Mutating a nanobody against tRNA pseudouridine synthase A

The target is bacterial tRNA pseudouridine synthase A, an enzyme that converts uridine to pseudouridine in tRNA. The site is a lysine-rich surface where a strand runs beside a helix, near the C-terminal tail.

Target sequence: MRFLISITYDGTNFKGFQKQVKLRTIQGEIEKVLKRINNNQEVDLIASGRTDALVHAKEQKAHFDLTIKIKTYKLKQALNSYLPKDIYVNKVCEVSNNFHARYNVKEKTYEYVINMGEYNPLERNYIYQYNKLLNIKKIKKALKYLIGEHDFKAFVSADEKRNNYVRIINKVKIKKCKNKLMITFTGNGFLKHMIRNIIGVIILISEGKKETSYMNEILNNQNKNHFNITAPAGGLYLKKVRYKEEK

Starting nanobody: QVQLVETGGGLVQTGGSLRLSCKASGRSIIDYTMGWFRQAPGKERDFVAKIFGSNGFTTYADSVKGRFTISRDNASNMVYLLMNNLKPEDTAVYYCAAEPEVYYEDDEDDEDEYWGQGTQVTVSS

This is the structural model for those sequences.
Amino acid sequence: MRFLISITYDGTNFKGFQKQVKLRTIQGEIEKVLKRINNNQEVDLIASGRTDALVHAKEQKAHFDLTIKIKTYKLKQALNSYLPKDIYVNKVCEVSNNFHARYNVKEKTYEYVINMGEYNPLERNYIYQYNKLLNIKKIKKALKYLIGEHDFKAFVSADEKRNNYVRIINKVKIKKCKNKLMITFTGNGFLKHMIRNIIGVIILISEGKKETSYMNEILNNQNKNHFNITAPAGGLYLKKVRYKEEK
Amino acid sequence: QVQLVETGGGLVQTGGSLRLSCKASGRSIIDYTMGWFRQAPGKERDFVAKIFGSNGFTTYADSVKGRFTISRDNASNMVYLLMNNLKPEDTAVYYCAAEPEVYYEDDEDDEDEYWGQGTQVTVSS
């Protein structure tokens, strides 16, 4: 019987989502609880995508298979009663055995949050403490270059090997609330460090250290001496994962 | 500001075809995702189709896949919906919509979405 869960987590005390030997991970904690629920039989948790160490999620999606019979509301209660306080299951659905939480994704949304105001130590793990004003007009102009289908290899660390760096960014939203800037990226998938490196580039552009067209220069030049700032992981949230056509 | 005006609606028999047009003015649509929606009497507005400005990717509601085609002409600032094999269930007011690809909520010079006035499509049996 296959289930799909929606998960919120605070990434601060995790070494990422993907299970690693001897490291505290989101997948590791959830699989431990699922095994306990599933009569001590191993359960593989398959997420829509991995999040790096310190990265948060408002809505991570994952599927798994249980050999026991259990109602979804009871499964939610059992999961949340055993999980540590920094992970919470918001929803449990029964899904088809043909459903795949990674391969059936239509769209993902990430949000990056920046404090432009005075430093706040209470927020240091959740909001990038930039503590200076940002030039939103330059940022908007620079981000336009990223819309559509592109090879994003230049925004991934140099030693990351993949068969395909082509991704689609469908939409970017910029919201300002008091001294906080929230930038959301919606697309078909995002490469390791990709959003955090994009944020690093828009900081350089906002400061006037590079022209807005520098964003396009990076996309078109794979020789990689363009930048070396990666924004902090704690400002990044996996906000939404969508499996249906957008309305 | 973007203004959208739909044309091409009318009465057509089952199995027939219509082509809706949406003229955009005020700004180039190249930076917008354009879409068609419809509202039948007594029902909520439903998604029909959309086309992205930058990558040209299209999506369709399941009820219209294979029958409807959305397209855009950025030079003329036009969006089209070609509707083939029309059914009585397609009877509705059809609306053109625009959503900026990069949107800033603090609203100096753009909105999160724009809508046209609608054009009536009636499919008779």

All structures and outcomes here are computed predictions, untested by experiment. Numbering is sequential along each chain and follows no antibody scheme.

At the start, the binder's CDR3 loop pairs with the target strand, with backbone hydrogen bonds running from Glu101, Tyr103 and Glu105 to target Val172 and Ile174. Each candidate is made from the parent, the best design so far, and compared with it.

Where does E105D land relative to the parent?

Prediction: Below it. Binder Glu105 lies against target Lys175 and bonds to the backbone of Ile174, whereas the candidate cannot be placed reliably. Aspartate keeps the charge, so its shorter reach may be the problem.

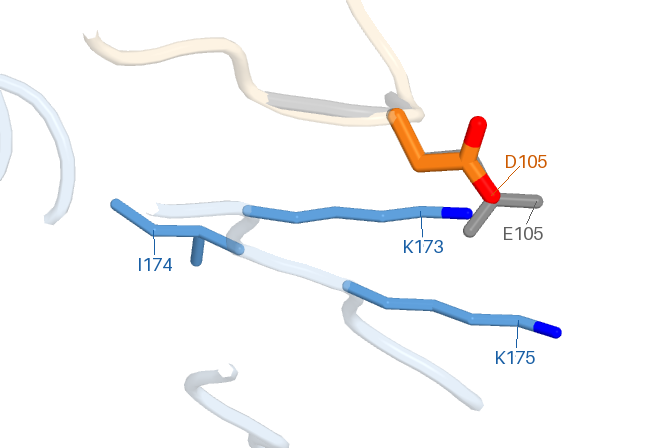
E105D, with the old side chain in gray, the new one in orange, and target Lys173, Ile174 and Lys175 in blue. Each close-up shows one of several predicted models, with close polar atoms joined by dashes; the text goes by what most predictions agree on, which may be fewer bonds.

Is V102I/Y103L/E111P expected to weaken or strengthen association with the target?

Prediction: It weakens it. In the parent, Val102 nestles between the target's helix and Val172, Tyr103 rests on target Lys173, and Glu111 has no lasting contact. The candidate has no dependable pose, and no single mutation can be blamed.

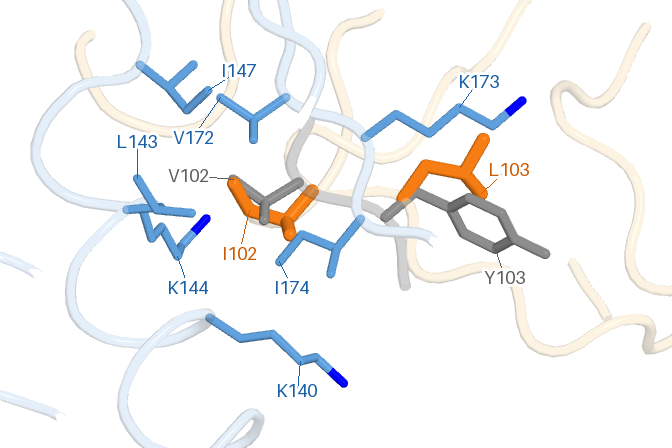
V102I and Y103L near target Leu143, Ile147, Val172 and Lys173.

Would E99D/D109F be a step backward?

Prediction: No, more like standing still, and the parent stays. Shortening binder Glu99 loses a salt bridge to target Lys171 but also ends a close approach to the like-charged Glu246, effects that may cancel. Binder position 109 has no steady partner before or after.

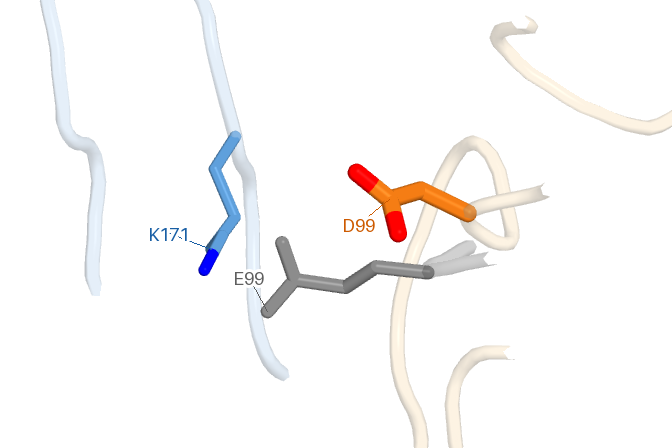
E99D beside target Lys171.

How does S54G/E105M compare with the parent?

Prediction: It falls far below. Binder Ser54 only grazes target Ile147 and Gly148, while Glu105 lies along target Lys175. No reliable arrangement emerges. Losing an acid among lysines is a plausible cause, though the mutations are not separated.

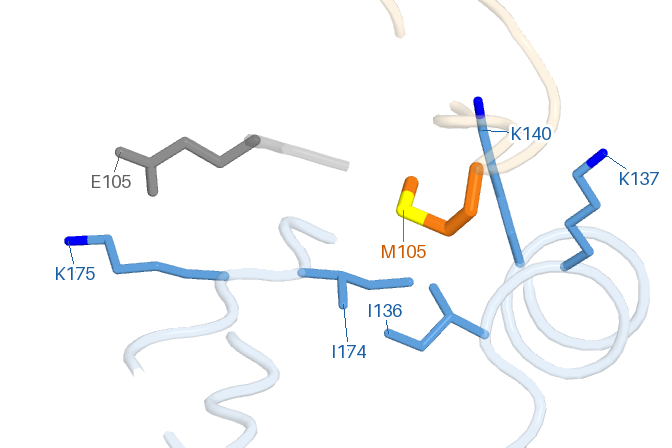
E105M, laid onto the parent's pose, near target Lys140, Ile174 and Lys175.

Does E101Y loosen or tighten the modelled association?

Prediction: It loosens it greatly. Binder Glu101 leans on target Ile147 and bonds to the backbone of Val172, but with tyrosine the binder's placement becomes uncertain. A bulky neutral ring may suit this positively charged neighborhood poorly.

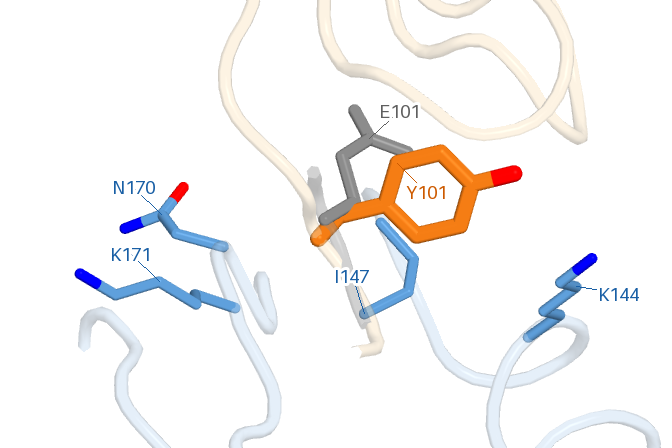
E101Y among target Lys144, Ile147, Asn170 and Lys171.

Would F52I/S54V/Y103F set the binder back?

Prediction: Yes, computed binding worsens sharply. The mutations remove the ring of binder Phe52, which meets target Asn170, enlarge Ser54, and strip the hydroxyl from Tyr103, which meets target Lys173. With no trustworthy pose, contacts cannot say which matters.

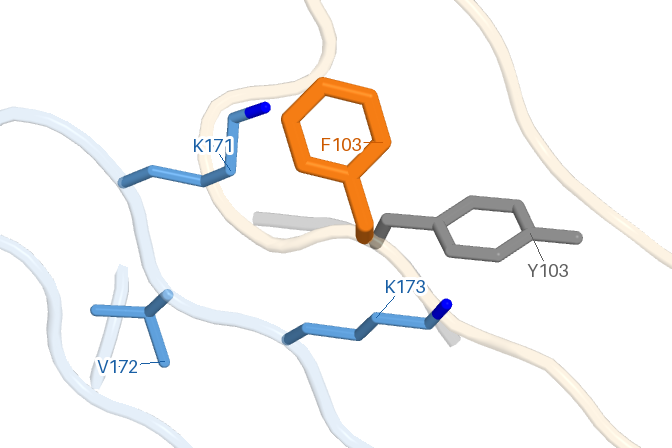
Y103F beside target Lys171, Val172 and Lys173.

Where does S54R/T59G/Y104F rank against the parent?

Prediction: Far below it. Binder Tyr104 covers target Ile136 and Ile174, Ser54 is peripheral, and Thr59 has no stable contact. The candidate finds no clear placement. Added positive charge, a looser CDR2 or the missing hydroxyl could each contribute.

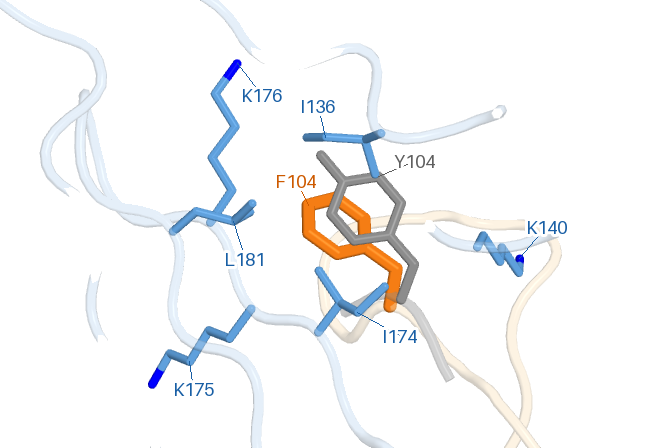
Y104F near target Ile136, Lys140, Ile174 and Lys176.

Should F52G/Y104N be expected to weaken or strengthen binding?

Prediction: It weakens it severely. The binder gives up the rings that meet target Asn170, Ile136 and Ile174, and no convincing complex forms. Lost nonpolar surface is a likely reason.

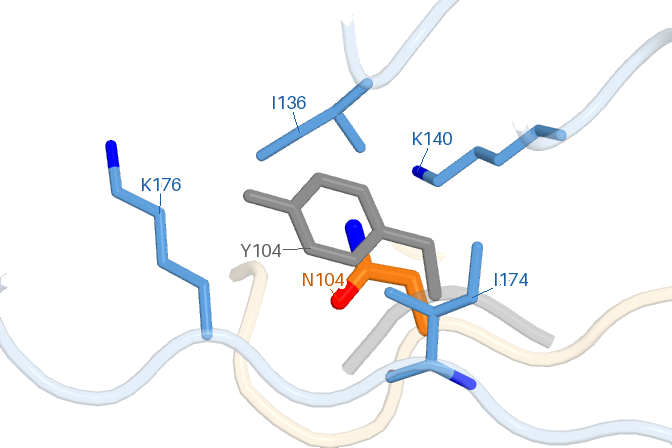
Y104N near target Ile136, Lys140, Ile174 and Lys176.

Is V102I alone a step backward?

Prediction: No, it holds level, and the parent is kept. Binder Ile102 retains target Leu143, Lys144, Ile147 and Val172, exchanging Lys140 for Ile174. The pocket apparently accepts a slightly larger hydrophobic residue without rewarding it.

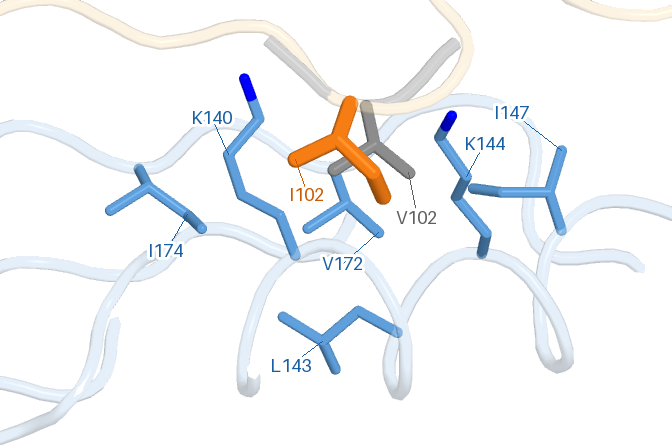
V102I among target Lys140, Leu143, Lys144, Ile147, Val172 and Ile174.

Where does V102E/Y103I/E108D land?

Prediction: Far below the parent. Binder position 102 brings a charge to a largely nonpolar pocket, and 103 loses its ring against target Lys173. Binder Glu108 has no regular partner to lose. The pose is unresolved, perhaps because burying glutamate is costly.

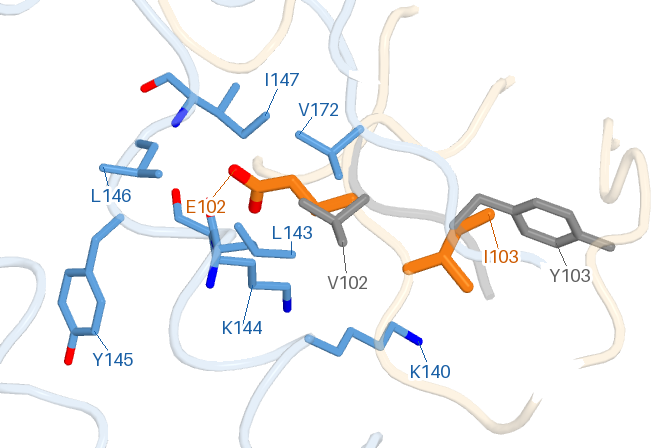
V102E and Y103I, laid onto the parent's pose, near target Leu143, Lys144, Ile147 and Val172.

Does E99K weaken or strengthen the computed association?

Prediction: It strengthens it, and this candidate becomes the parent. Binder Glu99 bridges to target Lys171 but sits near Glu246. Lys99 instead forms a salt bridge with target Glu246 and a hydrogen bond to the backbone of Lys247. Turning repulsion into attraction seems to outweigh the lost salt bridges, including those of binder Asp31 and Asp112.

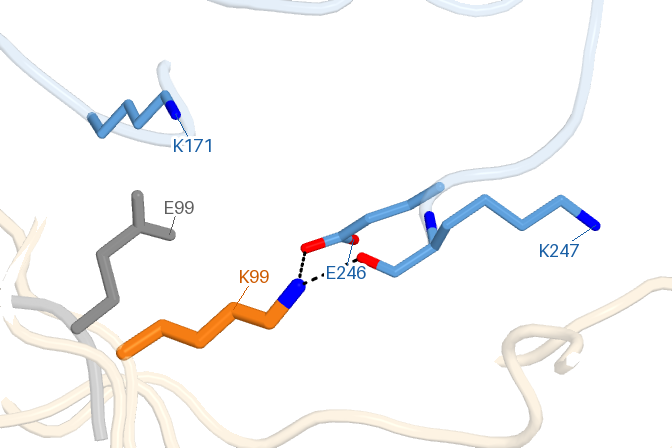
E99K with target Lys171, Glu246 and Lys247.

Would I30R/F52L be a setback?

Prediction: Yes, a large one. In this parent, Phe52 sits against target Ile147, Gly148, Ile168 and Asn170, a patch that leucine only skims. Binder Arg30 loses the faint contact of Ile30 with target Lys144. The missing ring is the likelier cause, although it is not tested alone.

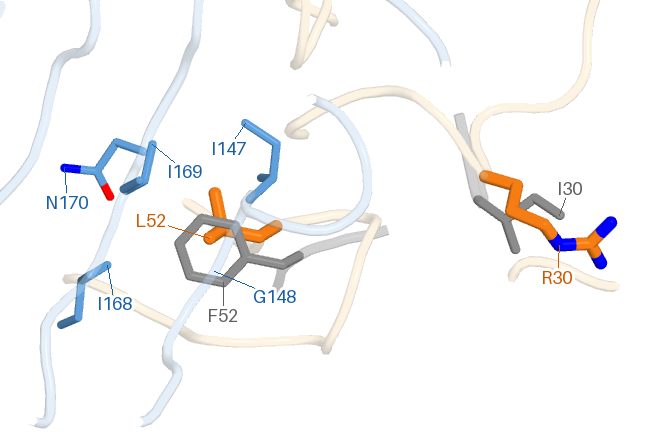
F52L and I30R, with target Ile147, Gly148, Ile168 and Asn170.

Where does K99D/P100N stand relative to the parent?

Prediction: Above it, and both mutations carry forward. Binder Asp99 gives up the target's tail for a salt bridge with Lys171. Asn100 makes a backbone hydrogen bond to that lysine, which proline hardly reaches, and binder Asp112 engages it too. Since aspartate at 99 brings no gain in the earlier candidate that retains Pro100, the new neighbor may help position it.

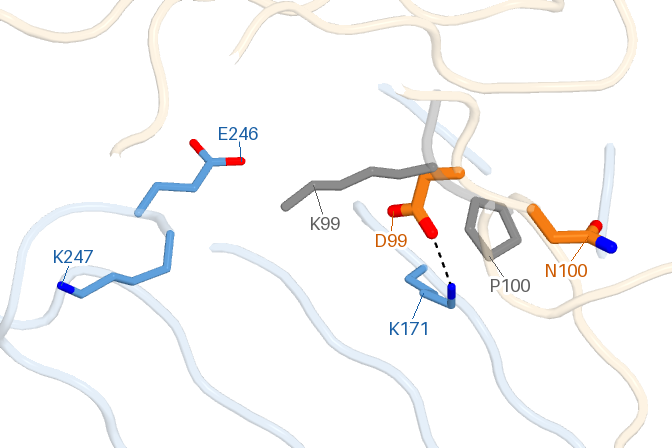
K99D and P100N with target Lys171, Glu246 and Lys247.

Is E101R/Y104N predicted to loosen or tighten binding?

Prediction: It loosens it greatly. Binder Glu101 now has a salt bridge with target Lys144, and Tyr104 contacts target Ile136, Lys140 and Ile174. The candidate has no credible placement. Charge reversal and ring loss are both plausible causes.

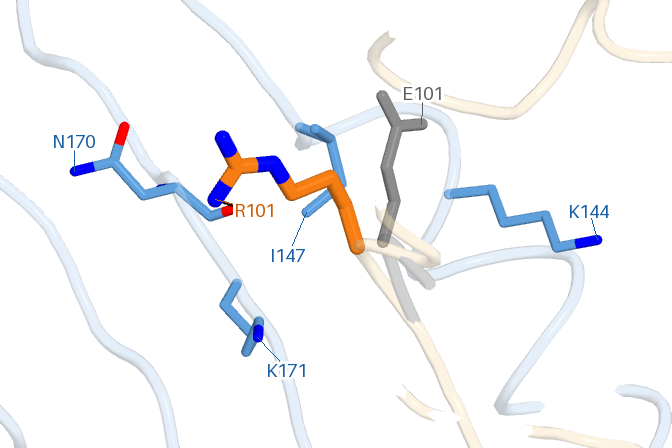
E101R among target Lys144, Ile147, Asn170 and Lys171.

Would I30T/S54G/T58K be a step backward?

Prediction: No, a step forward, and it becomes the parent. Binder Ile30 and Ser54 only brush the target, Thr58 has no steady contact, and none of the replacements holds one. Elsewhere, binder Asp62 gains a salt bridge to target Lys106, and Asp99 settles against target Lys171. The effect may be indirect, as contacts at the mutated positions do not explain it.

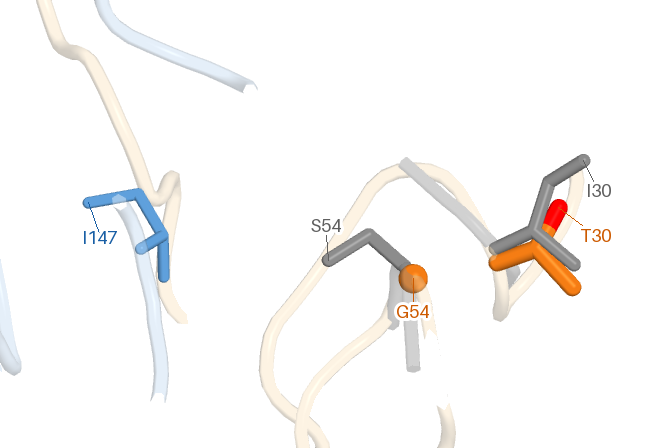
I30T and S54G, with target Ile147.

The best design overall carries I30T/S54G/T58K/E99D/P100N. It is predicted to be far better than the start, with a confidently modelled interface.

Final nanobody: QVQLVETGGGLVQTGGSLRLSCKASGRSITDYTMGWFRQAPGKERDFVAKIFGGNGFKTYADSVKGRFTISRDNASNMVYLLMNNLKPEDTAVYYCAADNEVYYEDDEDDEDEYWGQGTQVTVSS

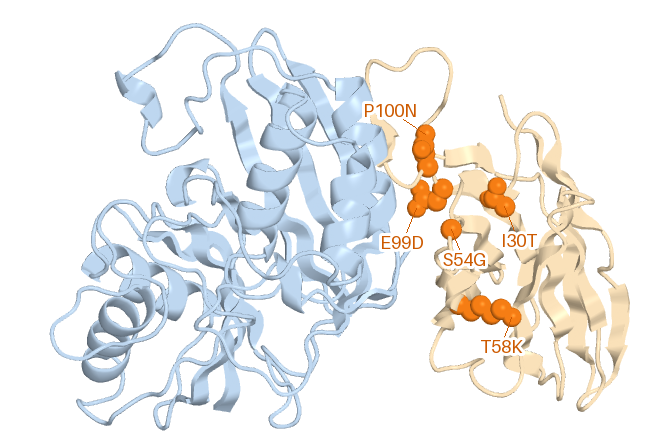
The final complex, with the target in pale blue, the binder in pale orange, and side chains that differ from the start as orange spheres.

The predictions favor a binder whose CDR3 pairs backbone to backbone with target Val172 and Ile174. Along that stretch, they prefer glutamate at binder 101 and 105, near target Lys144 and Lys175, valine or isoleucine in the pocket at 102, and tyrosine at 103 and 104. In CDR2, phenylalanine at 52 covers the patch around target Ile168 and Asn170. The evidence for these aromatic residues comes only from combined mutations.

Binder position 99 can use either charge, given a partner: lysine reaches target Glu246, while aspartate, together with binder Asn100, engages target Lys171 and fares better still. The predictions argue against shortening Glu105 or putting tyrosine at 101, and, less directly, against a positive charge at 101, a charge in the pocket at 102, or removing the rings at 52, 103 and 104.